# Reading a nanobody interface on a phosphoesterase

## The starting design and how it sits

The target is a phosphoesterase from Bacillota, an enzyme of the kind that cleaves phosphate ester bonds; the sequence shown may be one domain of it. The binder is a nanobody of 121 residues. Every structure and every outcome here comes from computation, not from an experiment. Residues are numbered sequentially along each chain.

Target sequence: MKIGVISDTHGYIDGCLEKLKQIDNLNIIIHLGDYVKDAIKIENELGKKVIYVKGNCDFSENNVEEDKLIEIEGKKIFITHGHLYNVKSDMNRVFYRGKELDADMILFGHSHASMKIESENILILNPGSPTIPRGGSKKSIGIIEIVNGEIKSEIINID

Starting design: QVQLQESGGGLVQAGGSLRLSCAASRSKDKKFMMNWYRQPPGMQRELVATIFPGDFTYYADSVKGRFTISRDRARNTVYLQMNSLKPEDTGVYYCNAYTQDADGYNSNRYWGQGTQVTVSS

In the model, the nanobody sits over a target helix running from about Ser89 to Glu100 and over neighbouring strands that display Met115, Ile117, Ser119, Ile122 and Ile124. From CDR2, the binder's Phe52, Phe56 and Tyr58 lie against this largely greasy strand surface and the nearby helix residues Met91 and Phe95. Pro53 rests on the target's Phe95 and Tyr96. From CDR1, Met33 covers the helix, and Asn35 hydrogen-bonds to the target's Asn92. From CDR3, Tyr98 and Gln100 reach the target's Tyr96, while Arg109 lies near the target's Arg93, a pairing of like charges. This design is the first baseline.

## CDR2 over helix and strands

What is expected when leucine replaces Pro53 in CDR2?

Result: The substitution is expected to hurt, and the baseline stays. Leu53 still rests on the target's Phe95 and Tyr96, just as proline does. Elsewhere, the backbone of Tyr98 gains a hydrogen bond to the target's Tyr96, and Tyr37 no longer packs against Asp90. These modest changes do not clearly explain the loss.

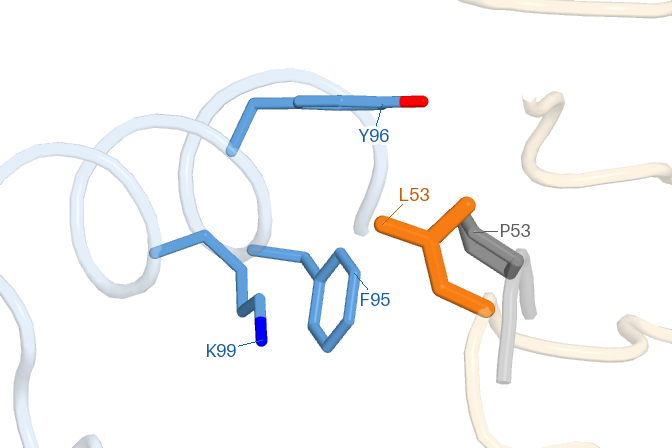
Leucine in place of Pro53, with the old side chain gray, the new one orange and the target's Phe95, Tyr96 and Lys99 blue. Only one of the repeated predictions is pictured each time, with dashes for its possible hydrogen bonds; the text goes by what most predictions agree on, which may be fewer bonds.

What happens with three substitutions together: leucine in place of Phe56, phenylalanine in place of Tyr58, and tryptophan in place of Tyr98?

Result: This design is predicted to bind much more weakly, so the baseline is unchanged. Phe56 lies against the target's Phe95, Ile117, Ser119 and Ile122; Tyr58 covers Met91, Met115 and Ile117; Tyr98 meets Asn92, Arg93 and Tyr96. With all three replaced, the modelling settles on no reliable placement, so the new contacts cannot be read. The loss belongs to the trio, not to any one member.

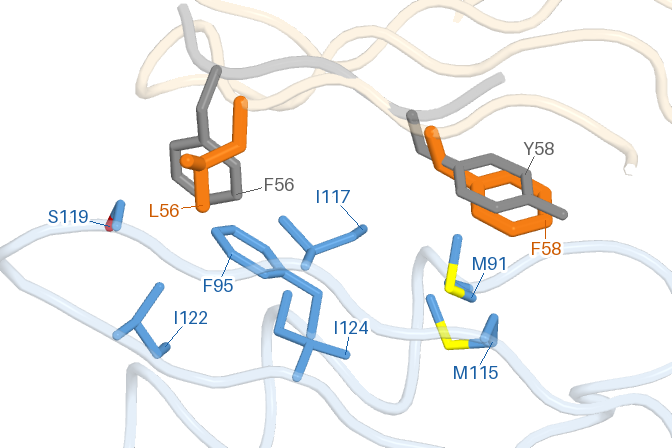
Leucine in place of Phe56 and phenylalanine in place of Tyr58, near the target's Met91, Phe95, Met115, Ile117, Ser119, Ile122 and Ile124.

## From the centre of the site to the tip of CDR3

What if leucine replaces Asn35, methionine replaces Phe52 and valine replaces Arg109?

Result: A large weakening of binding is predicted, and the baseline stands. The baseline has a hydrogen bond from Asn35 to the target's Asn92, and Phe52 packs against Met91, Phe95, Ile117 and Ile124. Leucine's side chain cannot form that hydrogen bond, which may contribute. Valine also removes the charge near the target's Arg93, but any benefit is hidden, because the combined design has no dependable modelled pose.

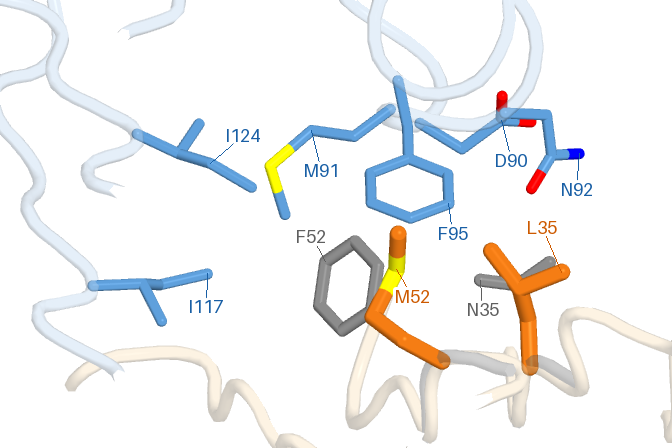
Leucine in place of Asn35 and methionine in place of Phe52, laid onto the earlier design's pose, with the target's Asp90, Met91, Asn92, Phe95, Ile117 and Ile124.

What does glycine do in place of Tyr105 in CDR3?

Result: It is expected to help, and this design becomes the baseline. Neither tyrosine nor glycine holds a steady contact with the target, so the interface does not explain the gain.

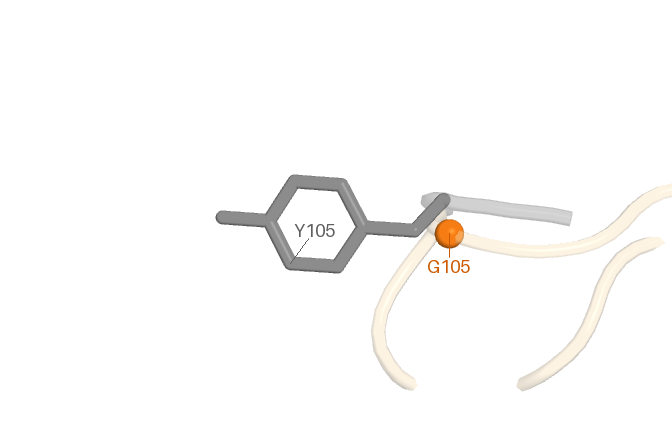
Glycine in place of Tyr105, with no target residue close enough to be drawn.

How does the new baseline respond to asparagine in place of Phe52?

Result: Affinity is expected to fall sharply, and the baseline remains. Phe52 packs against the target's Met91, Phe95, Ile117 and Ile124, whereas the asparagine design has no trustworthy pose. A likely reason is that a polar side chain suits this greasy surface poorly.

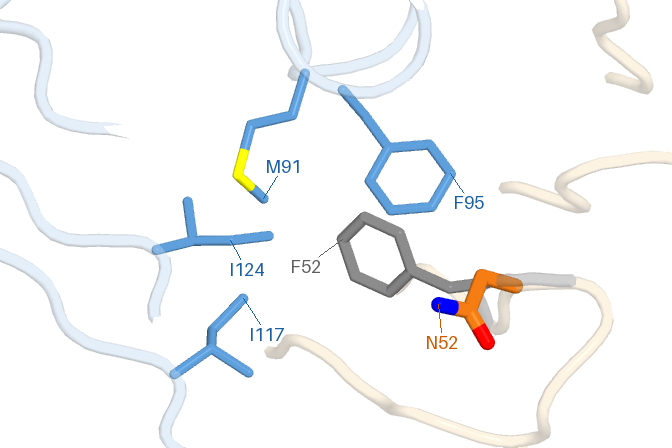
Asparagine in place of Phe52, laid onto the earlier design's pose, with the target's Met91, Phe95, Ile117 and Ile124.

## CDR3 along the end of the helix

What changes when tyrosine takes the place of Gln100?

Result: Predicted binding is about the same, so the baseline is kept. Both side chains pack against the target's Tyr96 and hydrogen-bond to its Glu100. Their matching contacts fit the even outcome.

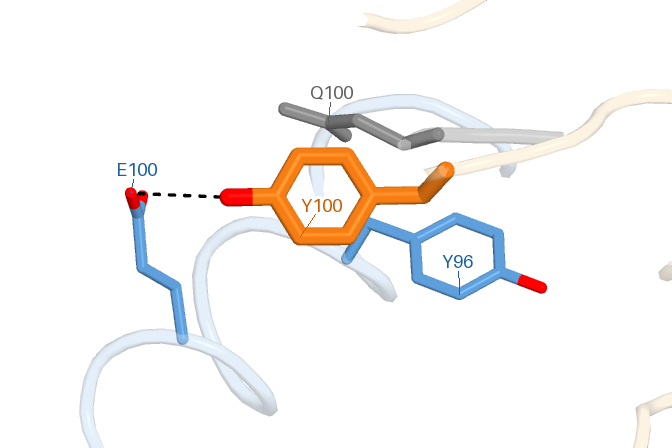
Tyrosine in place of Gln100, beside the target's Tyr96 and Glu100.

What does leucine do in place of Ala102?

Result: The design is predicted to bind more tightly and becomes the baseline. Ala102 has no steady contact with the target, but Leu102 packs against Tyr96 and Lys99. The larger greasy side chain probably helps by covering more of this end of the helix.

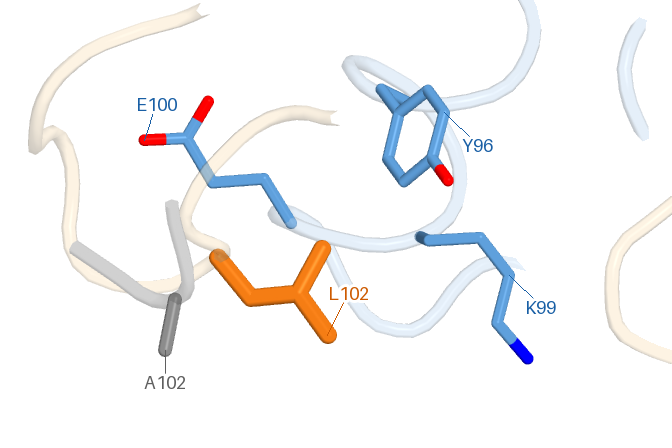
Leucine in place of Ala102, near the target's Tyr96, Lys99 and Glu100.

With Leu102 present, does tyrosine in place of Gln100 behave differently?

Result: No real change in affinity is expected, and the baseline stays. In this context Gln100 packs only on the target's Tyr96, while Tyr100 also packs on and hydrogen-bonds to Glu100. Leu102 reaches Glu100 too, although Tyr37 loses its packing on Asp90. The added contacts evidently bring no net predicted gain.

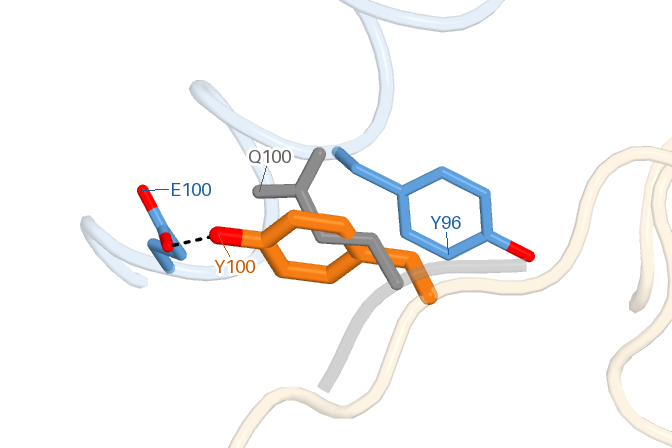
Tyrosine in place of Gln100 in the design carrying Leu102, with the target's Tyr96 and Glu100.

What if that tyrosine comes with two more substitutions, methionine in place of Phe32 and asparagine in place of Arg109?

Result: Together they are predicted to strengthen binding, and all three join the baseline. Tyr100 again packs on and hydrogen-bonds to the target's Glu100, with Leu102 also reaching that residue. Phe32 only grazes Tyr96, and Met32 has no steady contact; Arg109 lightly meets Asp90 and Asn92, and Asn109 only Asn92. Since Tyr100 alone makes no difference, the gain seems to need one or both of the other substitutions, but which one is unresolved.

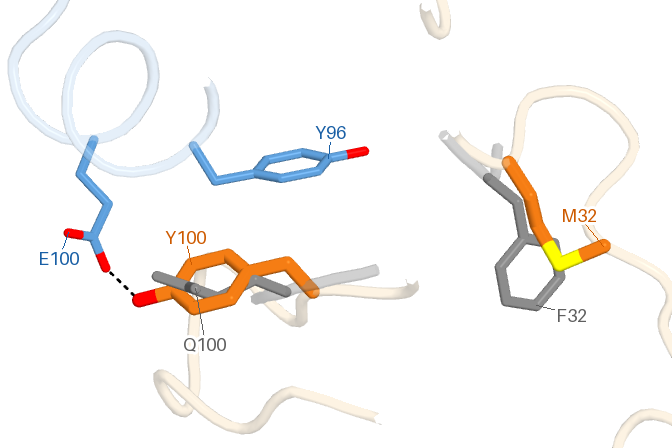
Tyrosine in place of Gln100 and methionine in place of Phe32, with the target's Tyr96 and Glu100.

## Around Asn92, Tyr96 and the strand face

What follows from asparagine in place of Phe56, glycine in place of Tyr98 and histidine in place of Asn109?

Result: The trio is expected to reduce affinity greatly, so the baseline holds. His109 gains packing and a hydrogen bond with the target's Asn92. Against that, Asn56 keeps only Ile117 of phenylalanine's packing partners, though its side chain hydrogen-bonds to the backbone of Glu118, and Gly98 makes only glancing contact with Asn92 and Tyr96. The pose shifts, and Tyr100 loses its hydrogen bond to Glu100. Lost greasy and aromatic surface plausibly outweighs the new polar contacts, but the separate effects cannot be divided.

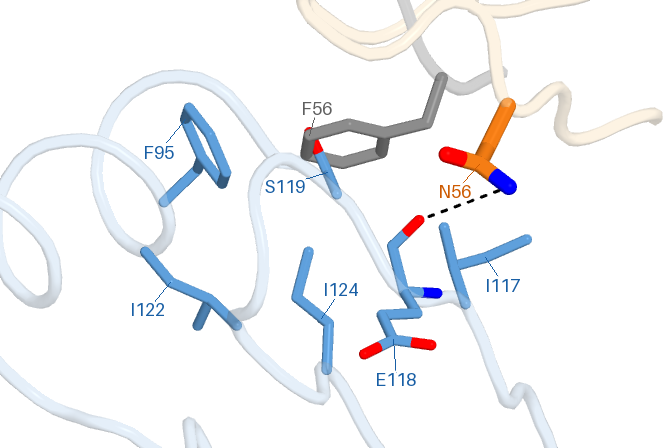
Asparagine in place of Phe56, with the target's Phe95, Ile117, Glu118, Ser119, Ile122 and Ile124.

What does threonine do in place of Asn35?

Result: Binding is predicted to weaken severely, and the baseline is retained. The hydrogen bond from Asn35 to the target's Asn92 disappears, leaving Thr35 in only slight contact. Threonine is polar but smaller, and probably does not replace what asparagine provides here.

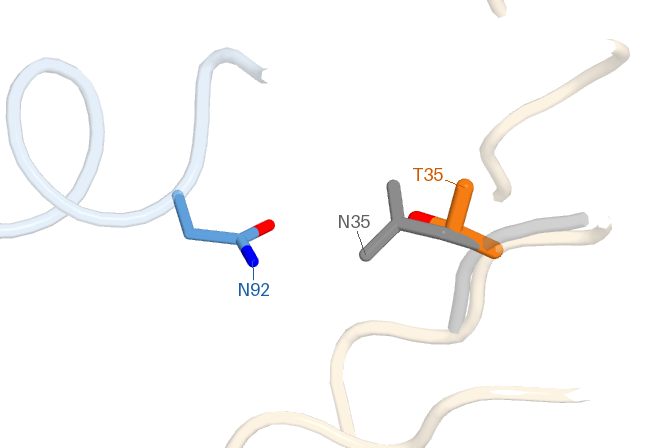
Threonine in place of Asn35, beside the target's Asn92.

What if serine replaces Met33, methionine replaces Asn35 and leucine replaces Tyr98?

Result: The combination is predicted to bind far more weakly, leaving the baseline as it was. It puts at risk Met33's packing on the target's Asn92, Phe95 and Tyr96, Asn35's hydrogen bond to Asn92, and Tyr98's packing on Asn92 and Tyr96. No firm pose emerges, so the damage cannot be assigned to one position.

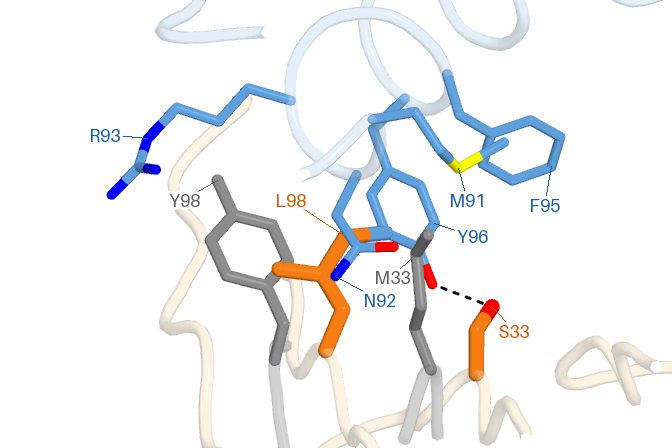
Serine in place of Met33 and leucine in place of Tyr98, with the target's Met91, Asn92, Arg93, Phe95 and Tyr96.

Can tryptophan stand in for Tyr100?

Result: This substitution is expected to hurt badly, and the baseline does not move. Tyr100 packs on the target's Tyr96 and Glu100 and hydrogen-bonds to Glu100. Trp100 gives up those contacts for Met115 and Ile117 as the whole pose shifts. The bulkier ring system may not fit the original arrangement.

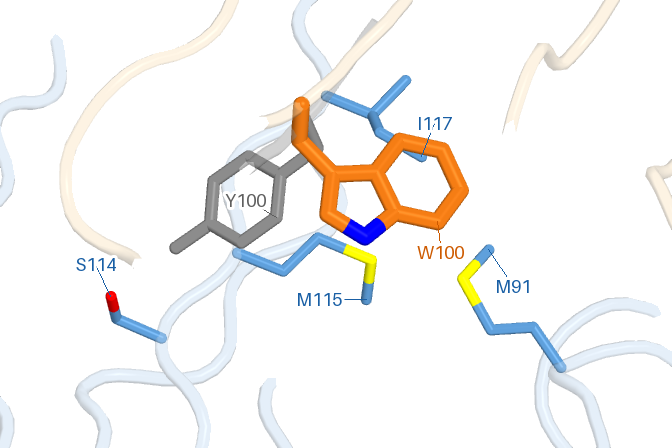
Tryptophan in place of Tyr100, with the old binder laid onto the new pose and the target's Met91, Ser114, Met115 and Ile117 shown.

## The CDR2 aromatics and their neighbours

What does methionine do in place of Phe52 when nothing else changes?

Result: Much weaker binding is predicted, so the baseline stays in place. Met52 still packs against the target's Met91, Phe95, Ile117 and Ile124, but neighbouring Phe56 loses Phe95. Methionine is greasy yet lacks an aromatic ring, which may matter; the contact list alone hardly accounts for so large a loss.

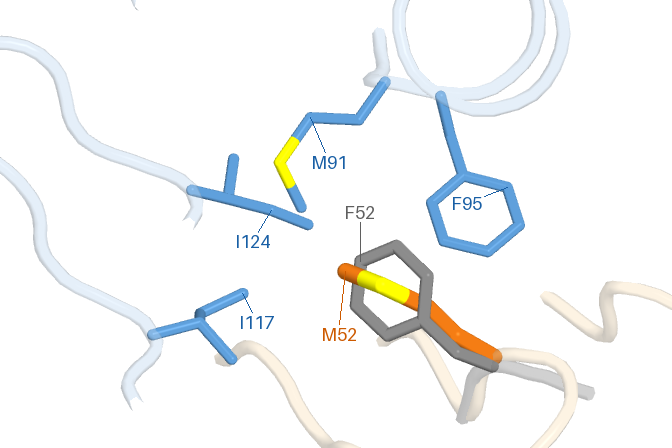
Methionine in place of Phe52, with the target's Met91, Phe95, Ile117 and Ile124.

What if leucine replaces Met33, tyrosine replaces Phe52 and alanine replaces Phe56?

Result: Affinity is expected to drop steeply, and the baseline is unaltered. Leu33 keeps methionine's partners, Asn92, Phe95 and Tyr96. Tyr52 loses the target's Met91 and Ile124 while gaining Ser119, and Ala56 retains only Ser119. Asp61 newly packs on Gly135. The small alanine probably leaves greasy surface uncovered, though Tyr52 may share the blame.

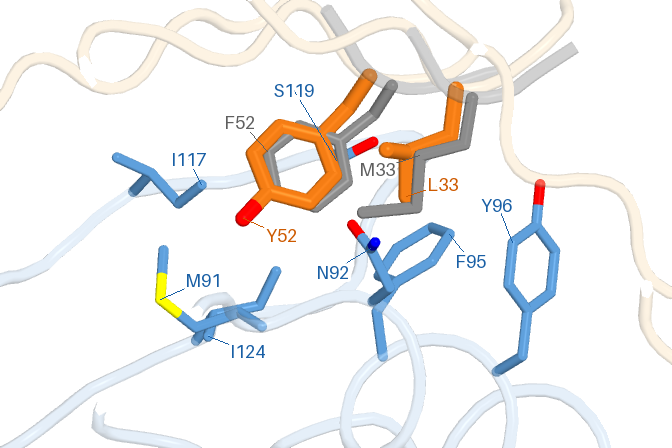
Tyrosine in place of Phe52 and leucine in place of Met33, with the target's Met91, Asn92, Phe95, Tyr96, Ile117, Ser119 and Ile124.

What comes of tryptophan in place of Phe52, valine in place of Tyr58 and serine in place of Tyr98?

Result: A major loss of binding is predicted, and the baseline persists. Phe52 and Tyr58 both cover the target's Met91 and Ile117, while Tyr98 packs on Asn92 and Tyr96. The altered design yields no pose worth interpreting. Two aromatic side chains are lost and a third is enlarged, but their shares cannot be separated.

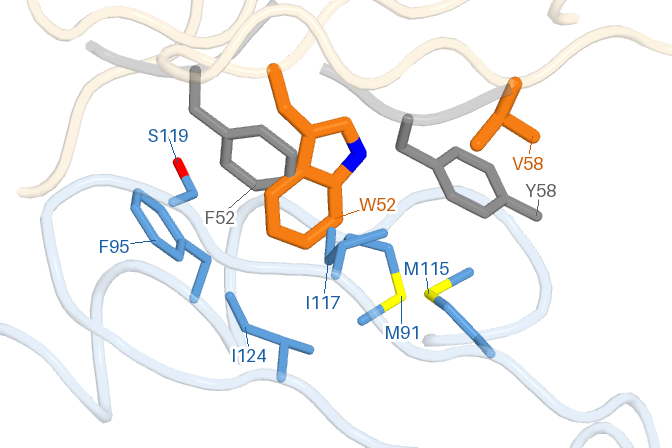
Tryptophan in place of Phe52 and valine in place of Tyr58, with the target's Met91, Phe95, Met115, Ile117, Ser119 and Ile124.

Is isoleucine an adequate replacement for Phe52?

Result: It is predicted to weaken binding strongly, and the baseline is kept. Ile52 holds the target's Phe95 and Ile117 but loses Met91 and Ile124. Phe56 also loses Phe95 and Ile122, and Met33 loses Tyr96. A new hydrogen bond from Asp61 to Ser137 does not compensate. Isoleucine is greasy but smaller than phenylalanine, which probably leaves the surface less well covered.

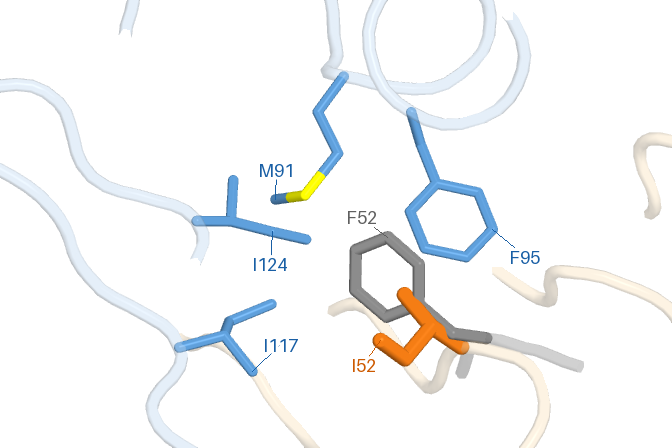
Isoleucine in place of Phe52, with the target's Met91, Phe95, Ile117 and Ile124.

What if tryptophan replaces Met33, leucine replaces Phe52 and glutamine replaces Leu102?

Result: These substitutions are together expected to hurt severely, and the baseline carries through. Met33 packs on the target's Asn92, Phe95 and Tyr96, Phe52 on its four greasy partners, and Leu102 on Lys99 and Glu100. No credible pose replaces that arrangement, so the loss stays with the group.

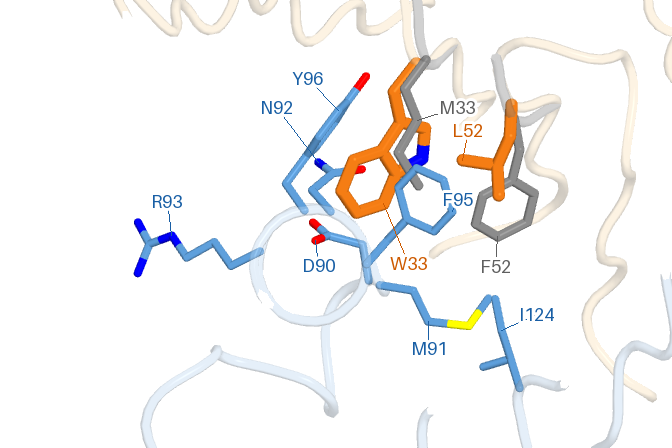
Tryptophan in place of Met33 and leucine in place of Phe52, laid onto the earlier design's pose, with the target's Asp90, Met91, Asn92, Arg93, Phe95, Tyr96 and Ile124.

## The assembled interface

The best design overall carries Met32, Tyr100, Leu102, Gly105 and Asn109, and is predicted to bind much more tightly than the starting design.

Final design: QVQLQESGGGLVQAGGSLRLSCAASRSKDKKMMMNWYRQPPGMQRELVATIFPGDFTYYADSVKGRFTISRDRARNTVYLQMNSLKPEDTGVYYCNAYTYDLDGGNSNNYWGQGTQVTVSS

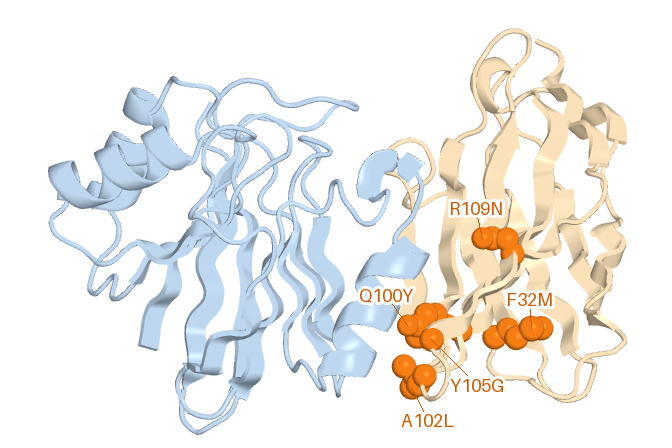
The whole final complex, with the target pale blue, the binder pale orange and the side chains that differ from the start as orange spheres.

## What this target wants from a binder

The predictions favor a greasy, aromatic CDR2 against the strands and the target's Met91 and Phe95. Phenylalanine at position 52 is the clearest requirement: asparagine, methionine and isoleucine each cause a large predicted loss on their own, and tyrosine, tryptophan and leucine appear only in failing combinations. Being greasy is not enough, and nor, it seems, is being aromatic. Phe56 and Tyr58 are also worth keeping, though every test of them came with other substitutions. Proline is favored over leucine at 53, for reasons the contacts leave open.

On the helix, asparagine at 35 is strongly favored for its hydrogen bond to the target's Asn92; threonine alone fails to replace it. Met33 and Tyr98 look valuable for packing near Tyr96, but their replacements were never tested alone.

Toward the helix end, the predictions favor a greasy side chain at 102, where leucine improves on alanine. Position 100 accepts glutamine or tyrosine, both able to reach the target's Glu100, but not tryptophan. Asparagine at 109 and methionine at 32 belong to a helpful combination whose credit remains shared; replacing Arg109 also removes a positive charge near the target's Arg93. Glycine at 105 helps without touching the target, a reminder that contacts do not explain every predicted gain.

What to avoid, then, is polar or undersized replacements in the CDR2 core, loss of the Asn35 hydrogen bond, and bulk at position 100 that shifts the pose.